# Nanobody replacements at the surface of a MORN repeat protein

How can a binder cover a β-sheet surface where tyrosine rings and a leucine lie among charged side chains and exposed backbone? Burying the nonpolar groups is generally favorable, but their polar neighbors need new partners when they lose water. The target posing this problem is a MORN repeat variant from Rhodobacterales, possibly one domain of the full protein.

Target sequence: MRVTLTFLMLLAAPVWAQSFVLKSGDAAFENAELDQRLRGQVLTFFDDGQSKYYEDGRYSYTYANDGGTAYGYWDINPAGAVCIQFLNEQTRCDMYVKNGDRLILITEEGHRFPVRP

Starting nanobody: EVQLVESGGRLVRTGGSLRLSCAASGFTISDYEMGWFRQAPGKEREVVAAISLNGDMSWHADSVKGRFTISRDNAKNTVYLQMNSLKPEDTAVYYCAAFYMLPGWSYNEEYWGQGTQVTVSS

Folding the sequences together gives this model.
């Protein structure tokens, strides 16, 4: 009987640490520049989802295909990630990068969402 | 049976005030983000205000910010909309909604009331 597994479960598996997977050519923004690019703007992604970054720090995300809208507040954290606190008490942080002429949102899961020009 | 019932809509004069109520039954609103929406004739339904589960954070559309205030009383299972400085442009059917949206997930749970008519006259 193999039952030696019990104290192996005490090895700290990394919890999902906040990290962003970058590709060759990705360039992060300085926080002030990123704030300037987002504040007061509506960004439409190629999947037709829309992020709206209000001047006063309000945020909304509208899903494609009439999928509804989520509301919250946005800010840029010290590491340069754009973090949203939603009214349902959930928070997410995403990273914007520039790659050539493209603006790309990168999620913590590593998914990339190019913004429509 | 899940139900949201709005009340308090009526005819008011420009500059007047009105308080809408939304009573929930069949579920507990403390588990839901709550919102008020409105639809004027010939227009799409639009968000007016939304409020977090415990009421410590609220979100108001530009067209009503500073004039309308959403609030909730979870112990009474009720959501309110205080409407001040009313304008003819505020004329609409007002709907209460309970909803849950996760960015990155397609999960969506929504309940809607039947609506209450607000008419603002000169």
């Amino acid at each position: 009987m193999r039952v030696t597994l019990t104290f192996l479960m005490l090895l700290a598996a990394p919890v999902w640490a906040q990290s962003f997977v970058l590709k060759s050519g990705d360039a992060a923004f300085e926080n002030a520049e990123l704030d300037q690019r987002l504040r007061g703007q509506v960004l439409t992604f190629f999947d037709d989802g829309q992020s709206k970054y209000y001047e006063d720090g309000r945020y909304s995300y509208t899903y494609a295909n009439d999928g509804g809208t989520a509301y919250g507040y946005w800010d840029i954290n010290p590491a340069g990630a754009v973090c949203i606190q939603f009214l349902n008490e959930q928070t997410r942080c995403d990273m914007y990068v520039k790659n050539g002429d493209r603006l790309i949102l990168i999620t913590e899961e590593g998914h990339r969402f190019p913004v429509r020009p | 049976e899940v139900q949201l019932v709005e009340s308090g809509g009526r005819l008011v004069r420009t500059g007047g005030s009105l308080r809408l109520s939304c009573a929930a039954s069949g579920f507990t609103i403390s588990d839901y983000e709550m919102g008020w929406f409105r639809q004027a004739p010939g227009k799409e339904r639009e968000v007016v205000a939304a409020i977090s589960l415990n009421g410590d954070m609220s979100w108001h559309a530009d067209s009503v910010k500073g004039r309308f205030t959403i609030s909730r009383d979870n112990a009474k299972n009720t959501v309110y909309l205080q409407m001040n400085s009313l304008k003819p442009e505020d004329t609409a059917v007002y709907y209460c909604a309970a909803f849950y949206m996760l960015p990155g997930w397609s999960y969506n749970e929504e309940y809607w009331g039947q609506g209450t008519q607000v008419t603002v006259s000169s």

All structures and binding effects are computed rather than measured, with a model scoring each interface. Numbering runs sequentially along each chain, not by an antibody scheme. Each trial alters the baseline, the best nanobody so far, and is compared with it.

## CDR3 and the CDR2 contact patch

Q: What does W105R, in the binder's CDR3 loop, do?

A: It is predicted to stabilize the complex and becomes the baseline. W105 only grazes target Y63, whereas R105 packs against that ring and hydrogen-bonds to it through its own backbone. This closer fit may outweigh the packing lost between binder Y100 and target N88, and between binder M101 and target G68 and T69.

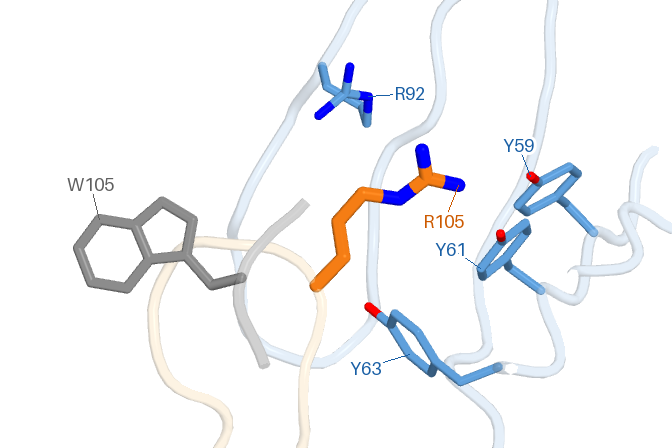
W105R is shown with the old side chain in gray, the new one in orange, and target Y59, Y61, Y63 and R92 in blue. The close-ups each come from a single predicted structure, whose polar contacts are dashed; the text counts only contacts that most of the models share.

Q: How does W59N, in CDR2, fare?

A: Predicted binding is far weaker, so the baseline stands. W59 lies against target Y54, R58, Y71, G72 and Y73 and hydrogen-bonds to the backbone of target Y59 and G72. The variant cannot be placed reliably, probably because a small amide cannot cover the surface that the indole does.

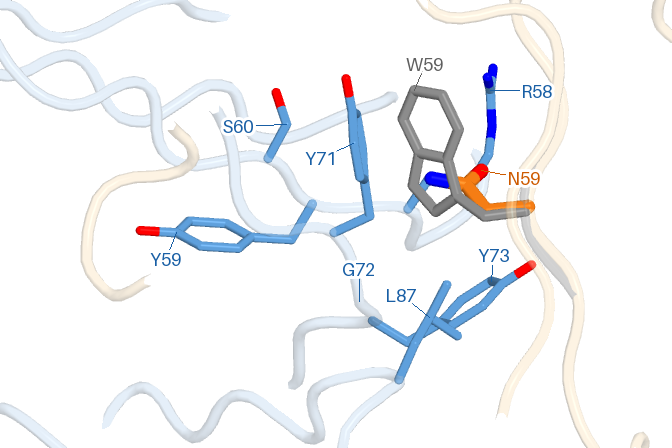
W59N is overlaid on the earlier pose, near target R58, Y59, Y71, G72 and Y73.

Q: What follows from L102V in CDR3?

A: Predicted binding is essentially unchanged, and L102 stays. In this baseline the leucine only brushes target Q90, and valine makes no lasting contact, so there seems little to lose.

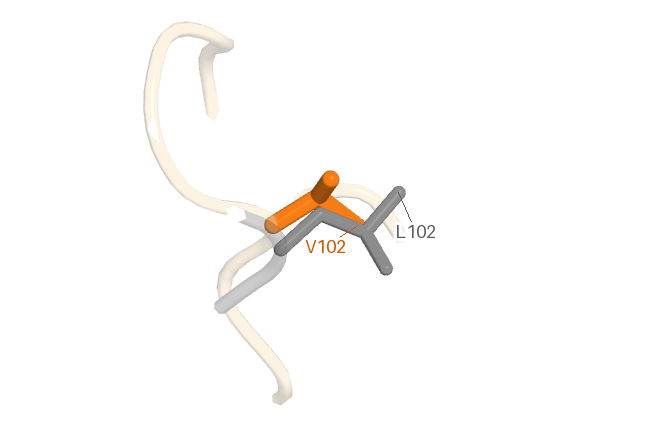
L102V is shown with no target residue near enough to draw.

Q: How does the CDR2 pair I51V/M57F compare?

A: It is far inferior by the score and is set aside. I51 skims target L87, while M57 rests on target Y73, Q85 and L87. The variant has no dependable pose. A rigid ring may not fit where flexible methionine does, but neither replacement is tested alone.

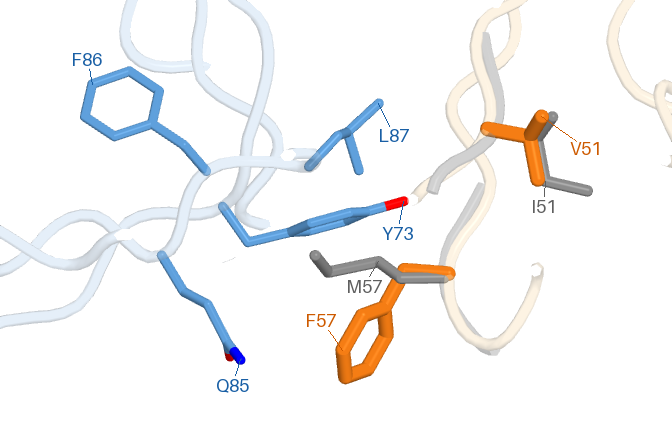
I51V/M57F is shown beside target Y73, Q85, F86 and L87.

Q: What about I51Y/W59L, also in CDR2?

A: The pair is predicted to destabilize the complex greatly and is dropped. No reliable pose emerges. Leucine lacks the breadth and hydrogen-bond donor of W59, a plausible cause, although tyrosine at position 51, near target L87, could contribute.

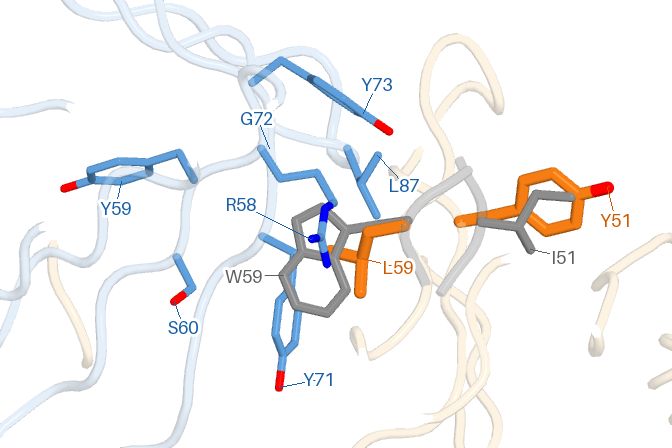
I51Y/W59L is overlaid on the earlier pose, near target R58, Y71, Y73 and L87.

Q: What is the effect of Y107T in CDR3?

A: The variant is about level with the baseline, which is retained. Y107 packs against target G68 and T69 and hydrogen-bonds to the T69 backbone. Threonine holds no steady contact, suggesting that these interactions add little overall.

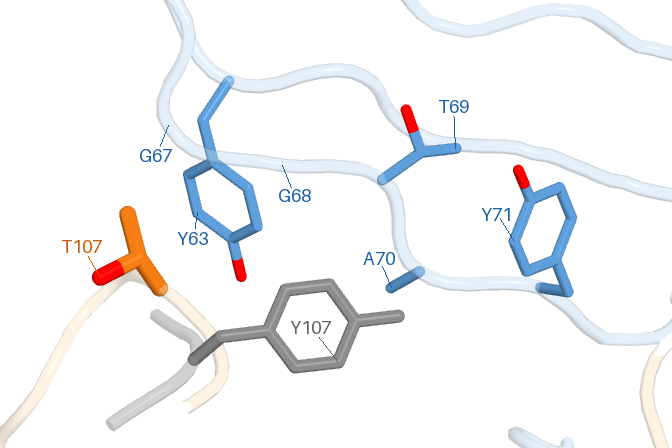
Y107T is shown near target Y63, G68 and T69.

Q: And Y107G, which removes that side chain?

A: Predicted binding hardly changes, so Y107 remains. The tyrosine's contacts disappear, the pose shifts, and binder R105 gains a salt bridge to target D47. Similar outcomes can thus conceal different modelled arrangements.

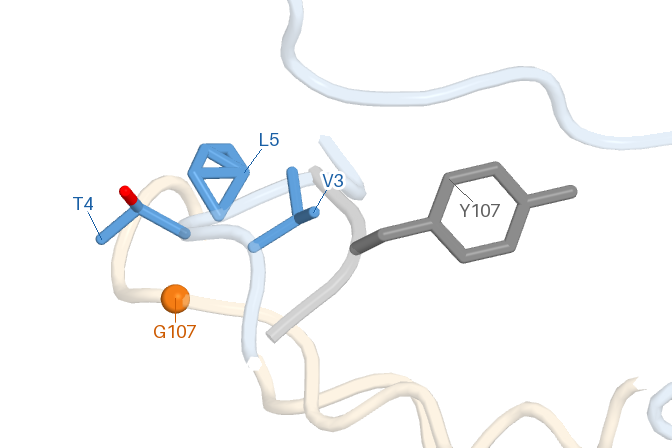
Y107G is shown with the old binder overlaid on the new pose, near target V3, T4 and L5.

Q: What does W59P do in CDR2?

A: It is far inferior by the score and is not kept. The binder's placement becomes uncertain. Proline cannot reproduce the indole's packing among the target's tyrosines, and it may also distort the local backbone.

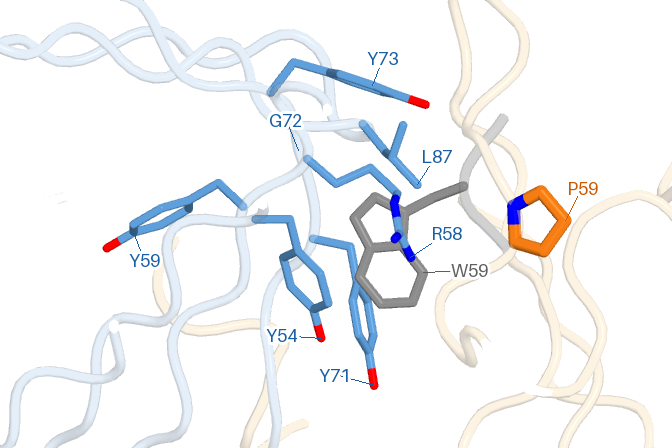
W59P is overlaid on the earlier pose, near target Y54, R58, Y71 and Y73.

## Around target L87

Q: How does E33Y/S106T, spanning CDR1 and CDR3, fare?

A: Predicted binding is much weaker, and the baseline holds. E33 packs against target L87 and S106 lightly touches target Y63, but the variant yields no trustworthy pose. Tyrosine might crowd L87, though the two effects cannot be separated.

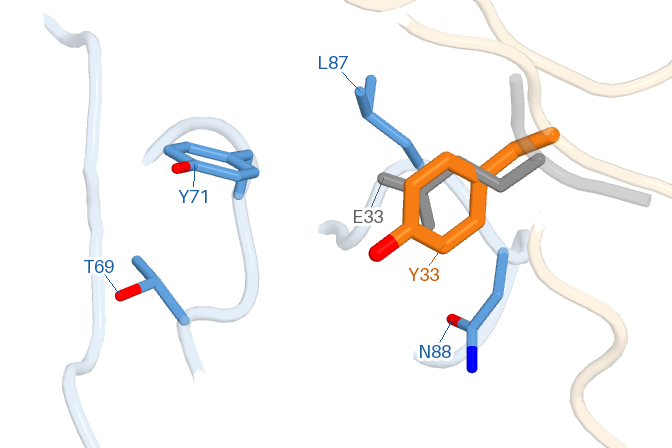
E33Y is shown near target T69, Y71, L87 and N88.

Q: What happens with E33V alone?

A: It is superior by the score and is carried forward. V33 keeps the contact with target L87 and adds packing against N88. A compact nonpolar group probably suits the leucine better than a carboxylate, which is costly to remove from water.

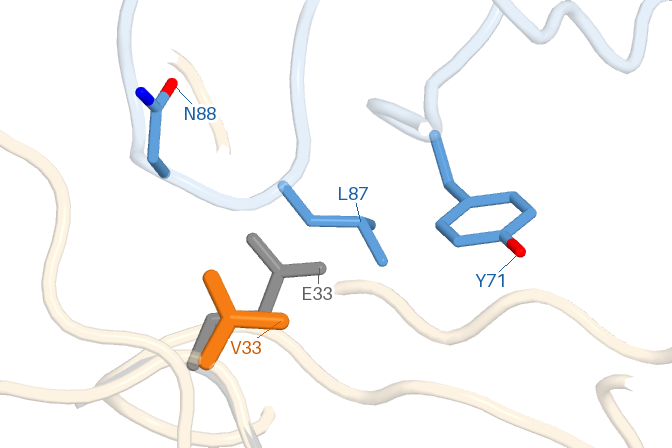
E33V is shown beside target Y71, L87 and N88.

Q: How does I51H, in CDR2, compare?

A: It is predicted to destabilize the complex, so I51 stays. Either side chain only grazes target L87. Binder L53 gains a backbone-to-backbone hydrogen bond with L87, and binder N54 gains a hydrogen bond to target E89. These gains do not explain the decline.

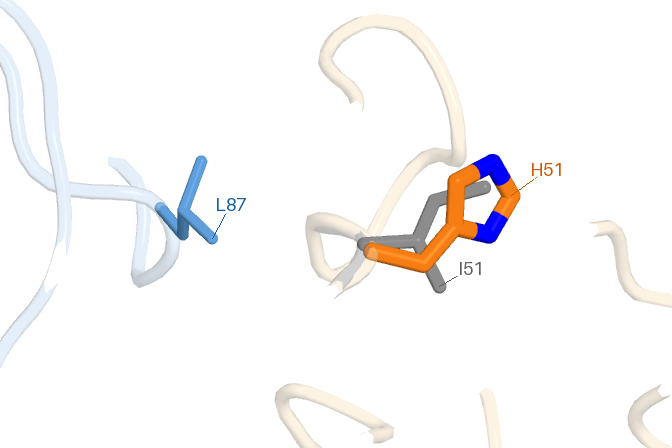
I51H is shown beside target L87.

Q: What about the neighboring replacement A50F?

A: The variant is far inferior by the score and is discarded. A50 just reaches target Y71 and L87, and with phenylalanine there is no convincing pose. The alanine may occupy a space too tight for a ring.

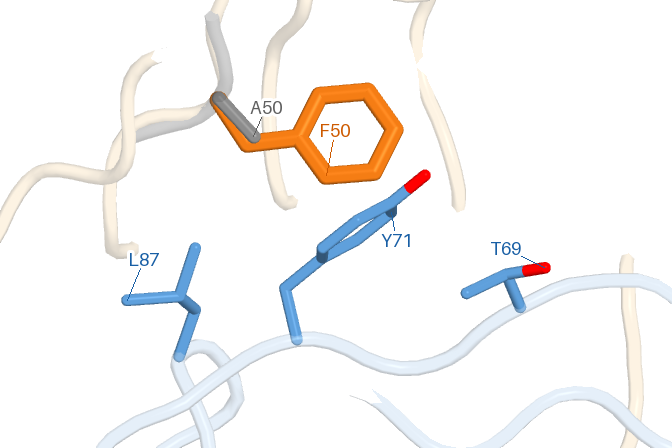
A50F is shown near target T69, Y71 and L87.

## Along CDR3 and CDR2

Q: What does Y107G do in the baseline containing V33?

A: Predicted binding is stronger, and G107 joins the baseline. Here neither tyrosine nor glycine keeps a steady hold on the target, so contacts offer no explanation. The same replacement is neutral in the E33 background, suggesting that its effect depends on context.

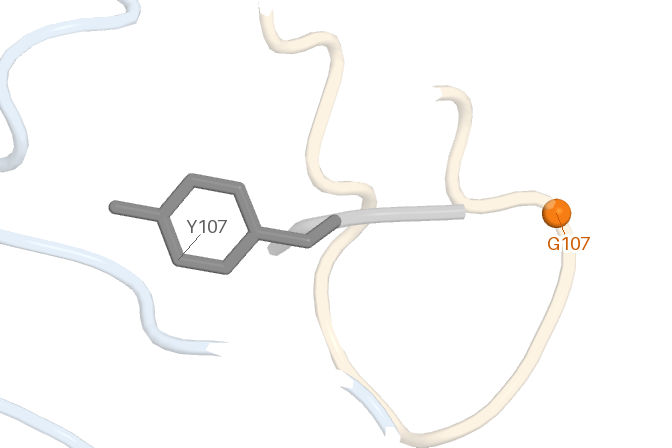
Y107G is shown with the old binder overlaid on the new pose and no target residue within drawing range.

Q: How does the aromatic replacement W59Y fare in CDR2?

A: It is predicted to destabilize the complex severely, and W59 is retained. Tyrosine hydrogen-bonds to target Y54 and still packs against R58 and Y71, but loses the backbone hydrogen bonds and the packing with target Y54, G72 and Y73. Binder M101 gains contact with target N88. Aromatic character alone appears insufficient at position 59.

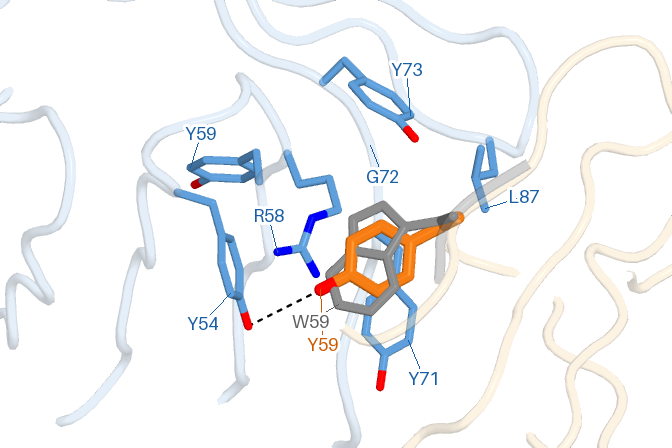
W59Y is shown among target Y54, R58, Y71, G72 and Y73.

Q: What follows from N54Y in the same loop?

A: Predicted binding is far weaker, leaving the baseline as it is. Both residues merely skim target E89. Binder M101 gains packing with target T69, and binder D56 approaches the like-charged E89. Repulsion may contribute, but the contacts do not clearly account for so large a loss.

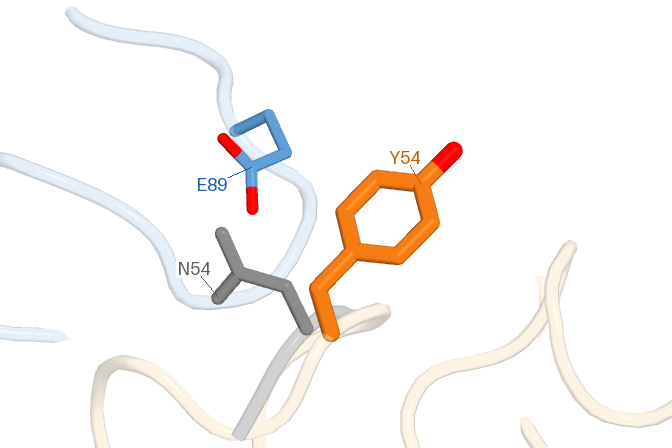
N54Y is shown beside target E89.

Q: What does F99Q/N108V do in CDR3?

A: The pair is superior by the score and forms the new baseline. F99 has no lasting target contact by this stage, whereas Q99 hydrogen-bonds to the backbone of target T69. N108 only brushes target Y63 and G67, while V108 packs against Y63 and G68 and forms a backbone-to-backbone hydrogen bond with G67.

Elsewhere, binder M101 gains packing with target N88, and binder R105 nears the like-charged target R92. Pairing with exposed target backbone plausibly helps, but neither replacement can be credited alone.

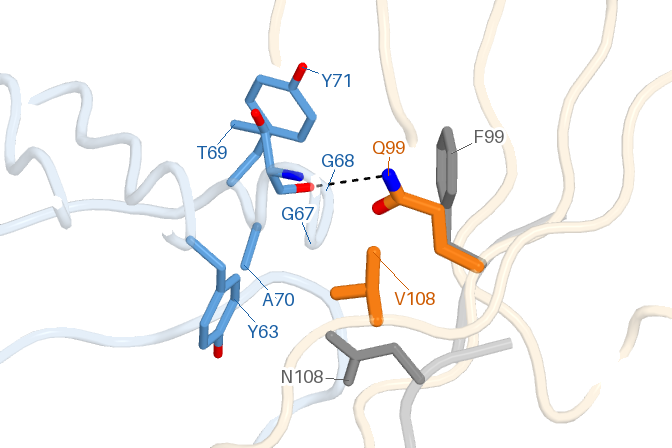
F99Q/N108V is shown near target Y63, G67, G68 and T69.

Q: How does S58V, in CDR2, compare?

A: It is roughly equal by the score, and S58 stays. Both residues hydrogen-bond to target Y73 through their backbone, which probably explains why this side-chain change matters little.

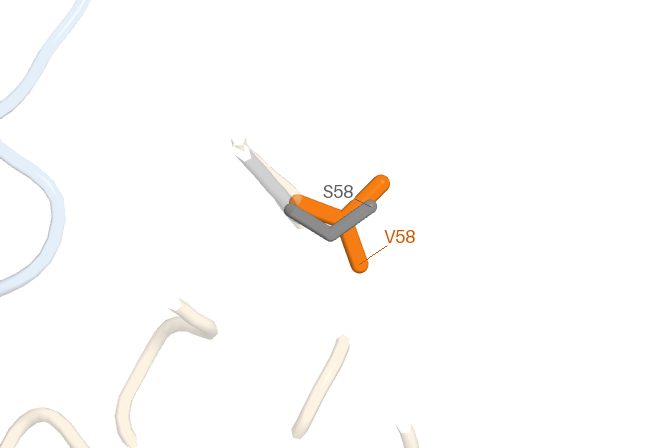
S58V is shown with no target residue close enough to draw.

## What this target wants from a binder

The best design overall carries E33V/F99Q/W105R/Y107G/N108V. Its predicted binding is far stronger than that of the starting nanobody, and its interface is modelled with confidence.

Best sequence: EVQLVESGGRLVRTGGSLRLSCAASGFTISDYVMGWFRQAPGKEREVVAAISLNGDMSWHADSVKGRFTISRDNAKNTVYLQMNSLKPEDTAVYYCAAQYMLPGRSGVEEYWGQGTQVTVSS

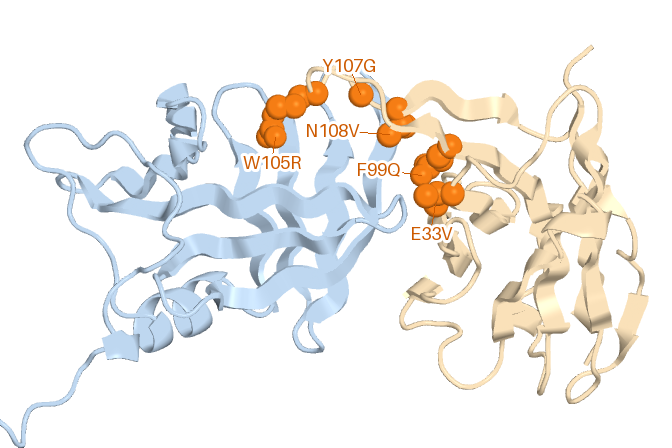
The whole complex is shown with the target in pale blue, the binder in pale orange, and side chains that differ from the start as orange spheres.

The predictions favor tryptophan at binder position 59, where it combines broad packing with hydrogen bonds to target backbone. Around it, the best design retains M57 against target Y73, Q85 and L87, along with framework salt bridges from binder D62 to target R58 and from binder K65 to target D56. At position 33, small, nonpolar valine is preferred beside target L87 and N88.

In CDR3, the predictions favor Q99 and V108 together along the target's G67 to T69 strand. They also favor arginine over tryptophan at 105, although its contact with target Y63 does not persist in the best design, and glycine at 107 once V33 is present. Positions 58 and 102 tolerate valine without benefit.

The predictions argue against replacing W59, even with tyrosine, against bulky rings at 50 and 54, and against histidine at 51. Aromatic residues at 33 and 57 are also suspect, though each is seen only alongside another replacement.